# Designing a minibinder against a Lachnospiraceae HAD hydrolase

The surface this binder covers is a set of loops framed by helices. One loop is rich in glycine and exposes its backbone, others present prolines, isoleucines and valines, and charged side chains line the rim. The target is a HAD hydrolase (family IA, variant 1) from Lachnospiraceae, and the binder is a helical protein of 70 residues.

Target sequence: MYTTVIFDLDGTLLNTLDDLMDSTNMALEAYGFPKRSHEEIRCFVGNGIRKLIERAVPDNTDIADTDKVFNEFKRLYQIHCNDKTGTYPGIIELLRELKKHNIKMGIATNKVKSAADKLNEIYFEGLIDEVAGVEDGIIPKPDRCMIDNLMKRLNATTDETLYVGDSQVDVATARNTGLDMVAVLWGFRTRKELEESGAMVFIDDPMEILDKVL

Starting binder: VEEEEEEEIDEEEFEELMERPAELFEMLDEEYYERFKKIRDEAKNPREFYKQYVKIYKEFLKEWLEDGWV

Folding the sequences together gives this model.
Amino acid sequence: MYTTVIFDLDGTLLNTLDDLMDSTNMALEAYGFPKRSHEEIRCFVGNGIRKLIERAVPDNTDIADTDKVFNEFKRLYQIHCNDKTGTYPGIIELLRELKKHNIKMGIATNKVKSAADKLNEIYFEGLIDEVAGVEDGIIPKPDRCMIDNLMKRLNATTDETLYVGDSQVDVATARNTGLDMVAVLWGFRTRKELEESGAMVFIDDPMEILDKVL
Amino acid sequence: VEEEEEEEIDEEEFEELMERPAELFEMLDEEYYERFKKIRDEAKNPREFYKQYVKIYKEFLKEWLEDGWV
Repeated sequence: MYTTVIFDLDGTLLNTLDDLMDSTNMALEAYGFPKRSHEEIRCFVGNGIRKLIERAVPDNTDIADTDKVFNEFKRLYQIHCNDKTGTYPGIIELLRELKKHNIKMGIATNKVKSAADKLNEIYFEGLIDEVAGVEDGIIPKPDRCMIDNLMKRLNATTDETLYVGDSQVDVATARNTGLDMVAVLWGFRTRKELEESGAMVFIDDPMEILDKVL
Repeated sequence: VEEEEEEEIDEEEFEELMERPAELFEMLDEEYYERFKKIRDEAKNPREFYKQYVKIYKEFLKEWLEDGWV
């Protein structure tokens, strides 16, 4: 049925939330601000690092203090971004099975391309065929540009490609490209949040993707 | 240059080109979304719209590449 699967990265293949929380909380503590809970950090992610920090500092924190926390976050995250980060349970098994069945695999992420390439080298055993991320000439998701570029490099067609993601941006991306989509329940958004964004198909175990593809 | 002055973009094509950036900014960055809406509402022709859109998109992308996505 499908010959190609395209995955989002953060919240779909990689669990990065704990390292984001740790660096945010260390930066907050460095300037005497209260720490944030895991649930608060989960809600704050999704719009870039600057927005994460703006949401994390106390209300009415001035721009200068927010910038100090932001710069400390960036310094800390550069050091600590792989302390707890890893693939979700079942992801590597899934990628191996898909490769065994000659399914083409891509990553499409709003992360900067160079960072995504490094993470791909670290975590995915060379199993991913092509990576797309933000760079000059590639418009971020939910625009179709990134997917169109990636599918061309994979030599993939819309009707044979499954999109797998964890957020409202992924739902919109699938809509804008006409791709079939599966929303994962193990990522950064709840089922309710995904339903509100228009997601129609849900899975809670990576291996369920084999049943849909094969 | 001569494409704008010699060829008018039909209304349907122009509307599509204006809506695509709107969704991008609305989902990713509310501050850029407000700036985009102002440009869209004030645009007098497609060429001026694209000039202003390209300017704010380049700013957005530069910040994205420097600050990172989470």

All structures and outcomes here are computed predictions, and none has been measured.

The binder's first helix lies across the target's I139–D143 loop, its third helix meets target N110, V112 and V134, and its tail runs along target G46–I49. Each mutant is made from, and compared with, the best design so far, called the baseline. Changes are always in the binder.

## Q52E/W64M

Both changes are in helix 3. Q52 makes no lasting contact, while W64 rests against target N110 and V134 and hydrogen-bonds to the N110 backbone. Q52E/W64M is likely an improvement, and it becomes the baseline.

M64 gives up the hydrogen bond but keeps both neighbours and also reaches target P140. A flexible methionine may fit this largely nonpolar spot better than a rigid indole. E52 makes no lasting contact either, though it could share the credit.

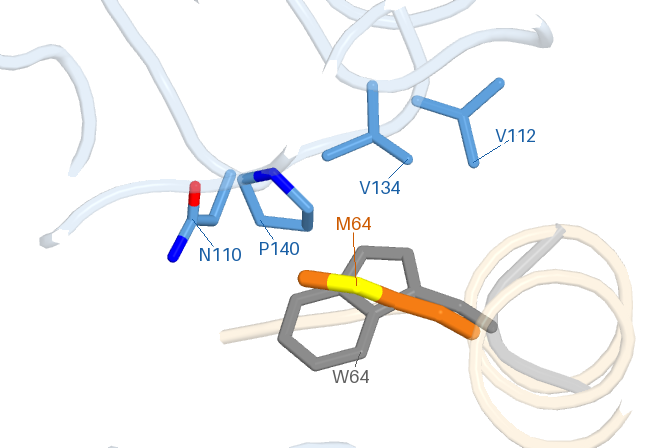
W64M near target N110, V112, V134 and P140, with the old side chain gray, the new one orange and target residues blue. The close-ups each come from a single predicted structure, whose polar contacts are dashed; the discussion ignores those that don't recur across predictions.

## L28N/L61N

L28, in helix 1, touches target P142 and hydrogen-bonds through its backbone to target N47. L61, in helix 3, only grazes target V134–D136. The variant is predicted to lose much of its affinity, so the baseline stands.

N28 keeps the backbone bond and adds hydrogen bonds to target N110 and the K141 backbone. These may not repay the cost of taking an amide out of water and losing leucine's nonpolar contact. L61N may also contribute.

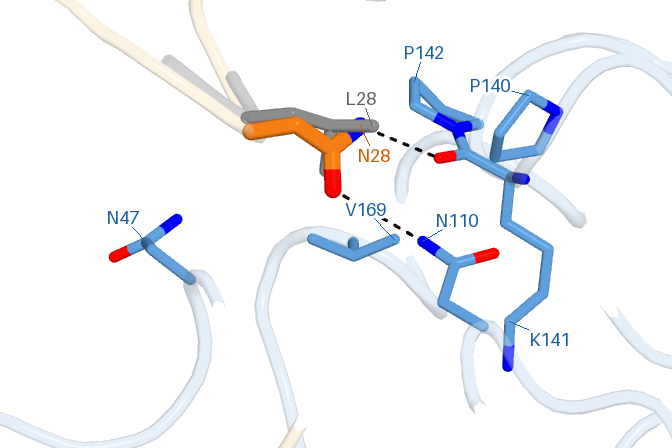
L28N among target N47, N110, K141 and P142.

## L28S/L61F

The leucine against target P142 now becomes a small, polar serine, and the one near target V134 becomes aromatic. Predicted binding is greatly diminished, and the mutant is dropped.

The binder cannot be placed reliably on the target, so there are no contacts to explain the result.

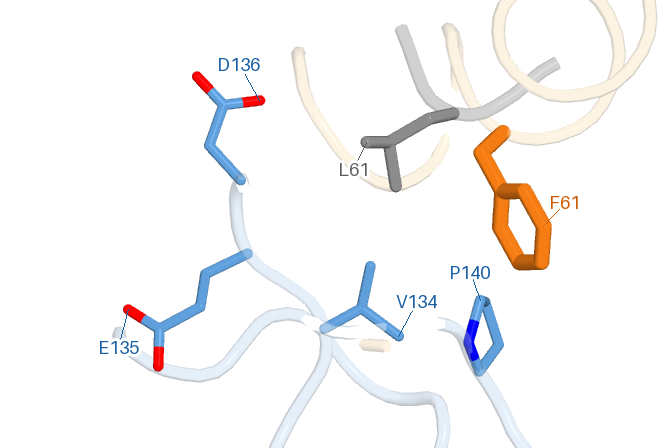
L61F, laid onto the earlier design's pose, beside target V134, E135, D136 and P140.

## L24E/E66D

L24, in helix 1, lies against target I139 and P140. E66, in helix 3, hydrogen-bonds through its backbone to target K74. Engagement with the target is expected to fade sharply, and neither change is kept.

D66 retains its bond. E24 touches target P142 but puts a negative charge near target D143, and binder E23 loses its contacts with target P142, R175 and N176. An acid on a nonpolar patch, next to another acid, is the likelier cause.

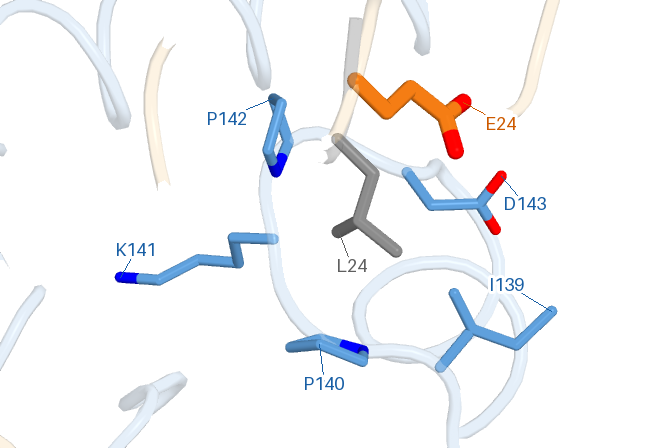
L24E against the target loop from I139 to D143.

## L28Y/D29F

Aromatic rings replace L28, which contacts target N47 and P142, and the adjoining loop residue D29, which has no regular partner. The prediction classes this mutant as strongly affinity-reducing, and it is set aside.

No dependable bound arrangement emerges. Tyrosine may suit leucine's space poorly, or the binder's loop may need its aspartate, but both ideas are conjecture.

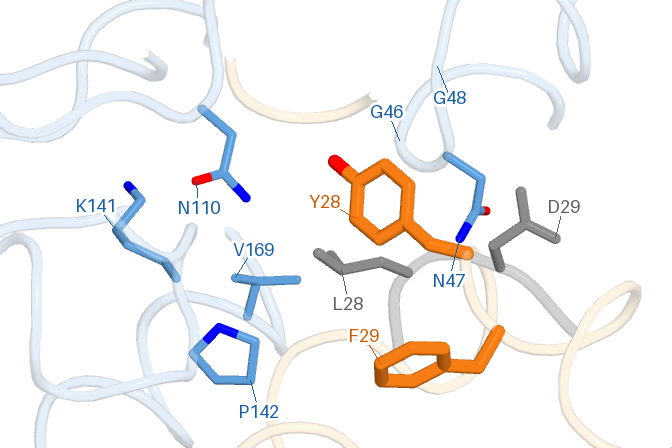
L28Y/D29F, laid onto the earlier design's pose, near target N47, N110, P142 and V169.

## R20H/F60Y

R20, in helix 1, forms a salt bridge with target D143, and F60, in helix 3, brushes target P140. R20H/F60Y is likely a setback and is not carried forward.

H20 hardly reaches D143, Y60 has no lasting contact, and binder L24 loses target I139 and P140. Histidine is shorter than arginine and mostly uncharged, so losing the bridge plausibly loosens this part of helix 1. The tyrosine's effect cannot be separated out.

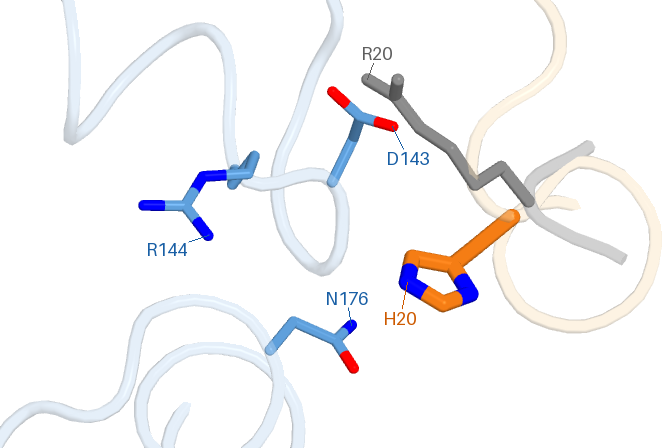
R20H with target D143, R144 and N176.

## L28A/L61Y

Alanine shortens the side chain that meets target P142, while tyrosine enlarges the one skirting target V134–D136. The variant is predicted to lose a great deal of affinity, leaving the baseline in place.

Its position on the target is too uncertain to read contacts from. Asparagine, serine, tyrosine and alanine at position 28 all accompany large losses, which suggests that leucine's shape and nonpolar character both matter.

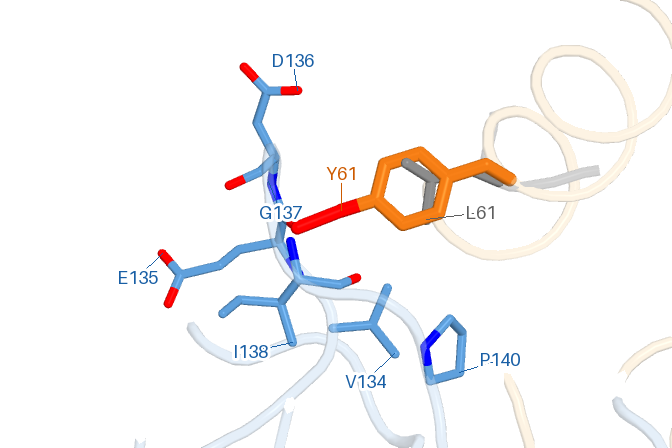
L61Y near target V134–I138 and P140.

## E16D/P21I

E16 and P21 both sit in helix 1, and neither has a regular partner on the target. Predicted binding is enhanced, and the baseline now carries E16D/P21I along with Q52E/W64M.

D16 forms a salt bridge with target R144. I21 settles against target I139, which binder L24 and Y57 cease to touch. Removing proline also restores a backbone NH and may steady the helix. Either change, or both, could account for the gain.

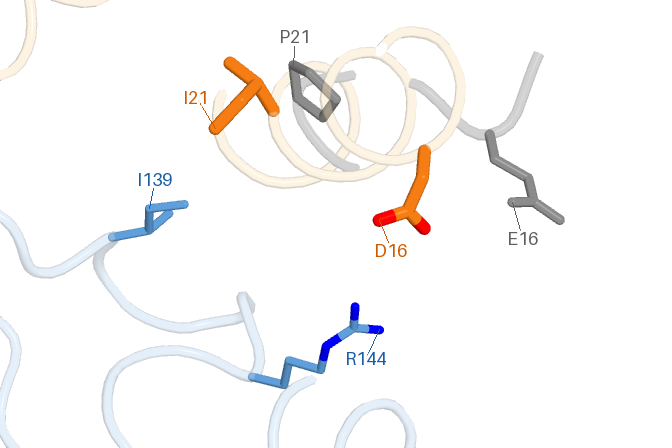
E16D/P21I with target I139 and R144.

## L24A/L65R

In this baseline L24 covers target P140 and P142, while L65, in helix 3, lies against target V112 and V134. Modelled engagement fades markedly, and the mutant is discarded.

A24 only skims the proline loop. R65 keeps V112 but not V134, and binder M64 loses target N110 and P140. Nonpolar contact thins on both helices, so this mutant alone cannot tell us which change is responsible.

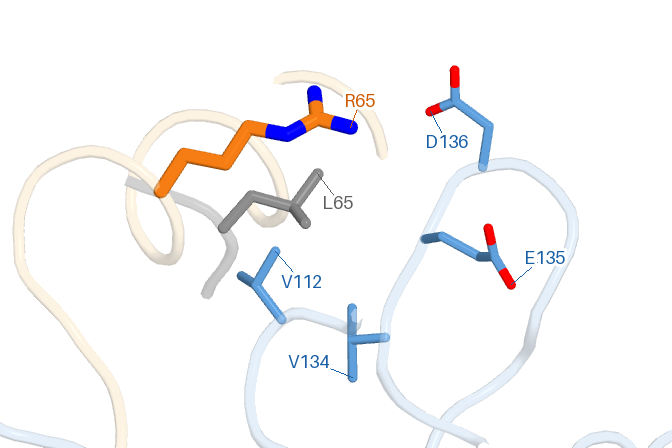
L65R beside target V112, V134, E135 and D136.

## L24A/W69Y

The same shortening over target P140 and P142 is paired with a change in the tail, where W69 lies along target N47, G48 and N110. The computed classification is strongly affinity-reducing, so the baseline holds.

Y69 keeps those neighbours and adds a hydrogen bond to the target's G46 backbone, whereas A24 scarcely reaches the prolines. With the tail still seated, suspicion falls on the alanine.

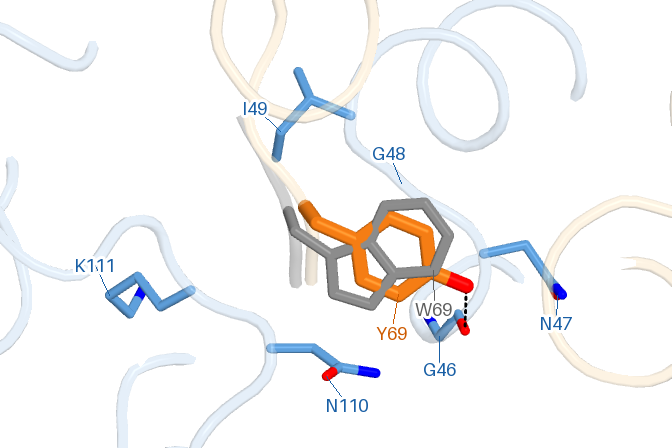
W69Y alongside target G46–I49, N110 and K111.

## E7D/L65R

E7, in a loop near the binder's start, makes no lasting contact, and L65 touches target V112 and V134. E7D/L65R is likely a wash and is not adopted.

R65 keeps V112 and trades V134 for a salt bridge with target D136, apparently an even exchange. That arginine is tolerated here points to L24A as the main liability in L24A/L65R.

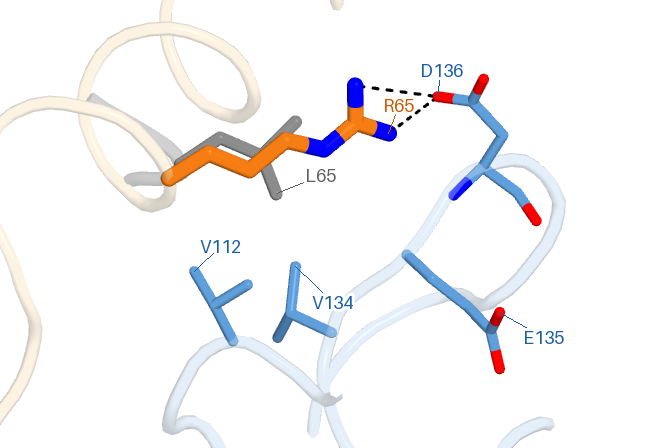
L65R with target V112 and V134–D136.

## E2H/E48D

Binder E2 is in the opening loop and E48 is in helix 3, both without a regular target partner. The variant is predicted to keep about the affinity of the baseline, which stays as it is.

Neither new residue engages the target, which probably explains the lack of effect.

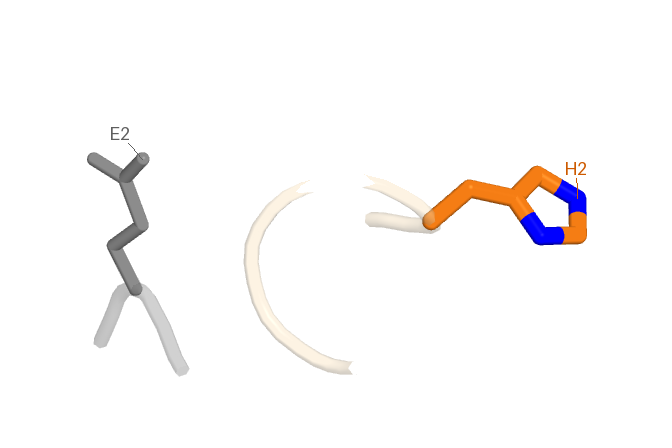
E2H, with the old binder laid onto the new pose and no target residue close enough to draw.

## L28N/L61W

L28 now touches target V169 as well as P142 and N47, while L61 makes no lasting contact. Predicted binding is greatly diminished, and both changes are dropped.

W61 reaches target V134–D136, but binder M64 and L65 lose V134, perhaps crowded out. N28 again swaps nonpolar contact for a hydrogen bond to the target's K141 backbone, and binder M27 loses its backbone bond to target N47. The new contacts seem to be worth less than those they replace.

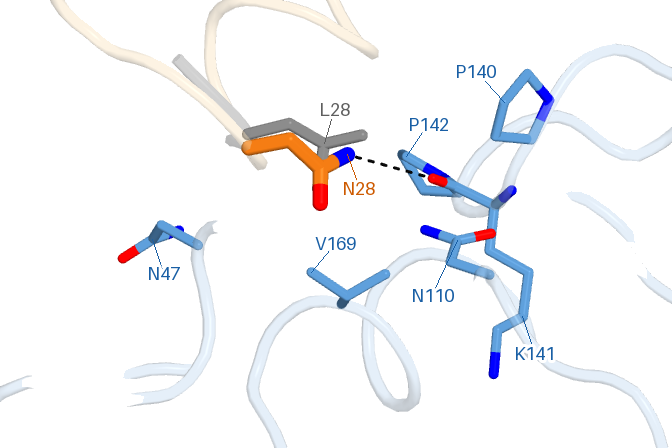
L28N surrounded by target N47, K141, P142 and V169.

## E63K/L65R

Helix 3 receives positive charges in place of E63, which has no regular partner, and L65, which meets target V112 and V134. Engagement is expected to remain steady, and the baseline is retained.

R65 again pairs with target D136. K63 lies against target R50, while binder D67 loses its salt bridge to that arginine. The gains and losses may roughly cancel.

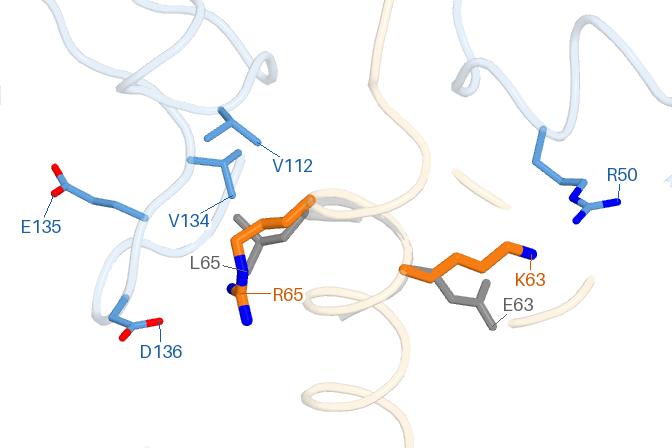
E63K/L65R with target R50, V112, V134 and D136.

## E23N/L24A

In helix 1, E23 touches target P142, forms a salt bridge with R175 and hydrogen-bonds to N176. Binder L24 covers target P140 and P142. The mutant is classed as strongly affinity-reducing in the prediction and is not kept.

N23, shorter and neutral, holds none of glutamate's contacts, and A24 again falls short of the prolines. Binder L28 picks up target P140, as in the other L24A mutants, seemingly without compensating. Since L24A accompanies large losses elsewhere, the cost of E23N itself is unknown.

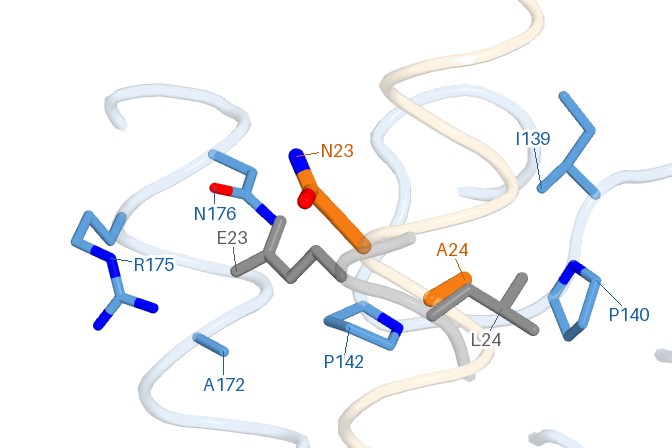
E23N/L24A facing target P140, P142, R175 and N176.

## L24Y/V70T

Tyrosine replaces the leucine over target P140 and P142. Threonine replaces the binder's terminal V70, which nestles among target L20, V45 and I49 and makes backbone hydrogen bonds with target G46, N47 and G48. L24Y/V70T is likely a major setback, and the baseline stands.

Y24 touches target I139 and P142 but not P140. T70 still bonds to the target's G46 backbone but loses V45 and the bonds to N47 and G48. A poorly fitting ring, a hydroxyl in a nonpolar pocket, or both could be responsible.

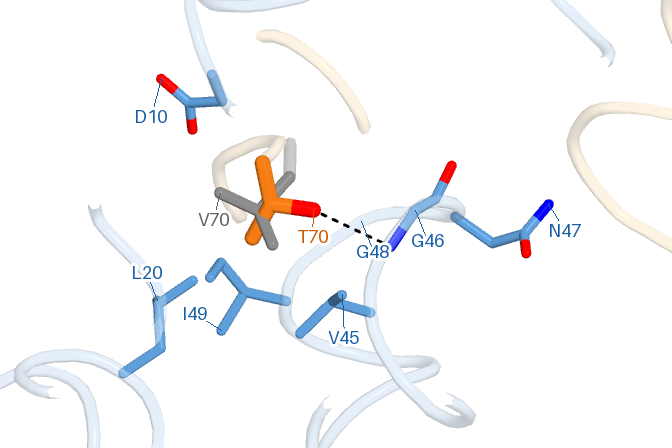
V70T among target D10, L20 and V45–I49.

## The final design: E16D/P21I/Q52E/W64M

The best design combines Q52E/W64M with E16D/P21I. It is predicted to be far better than the start, and its interface is modelled with confidence.

Final binder: VEEEEEEEIDEEEFEDLMERIAELFEMLDEEYYERFKKIRDEAKNPREFYKEYVKIYKEFLKEMLEDGWV

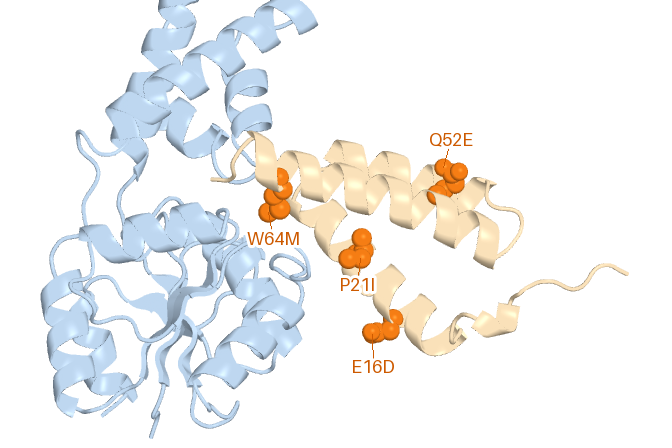
The final complex, with the target pale blue, the binder pale orange and the side chains that differ from the start as orange spheres.

## What this target wants

The predictions favor medium-sized nonpolar side chains over the target's proline loop. Binder L24 covers target P140 and P142, and binder L28 covers P142 and V169, with the unchanged M27 alongside. Every mutant replacing either leucine fares far worse, although each also carries a second change. Isoleucine at binder position 21 and methionine at 64 extend this nonpolar contact, each as part of a favorable pair.

At the rim, the favored design matches charges: binder D16 with target R144, R20 with target D143, and E23 with target R175. Its tail lays backbone against the target's G46–I49 loop and ends in a small nonpolar valine. Binder position 65 accepts leucine or arginine, and the changes tried at 2, 7, 48 and 63 appear tolerated.

Above all, the predictions favor avoiding small, polar or aromatic replacements at binder positions 24 and 28, including an acid near target D143, even when the replacement offers new hydrogen bonds.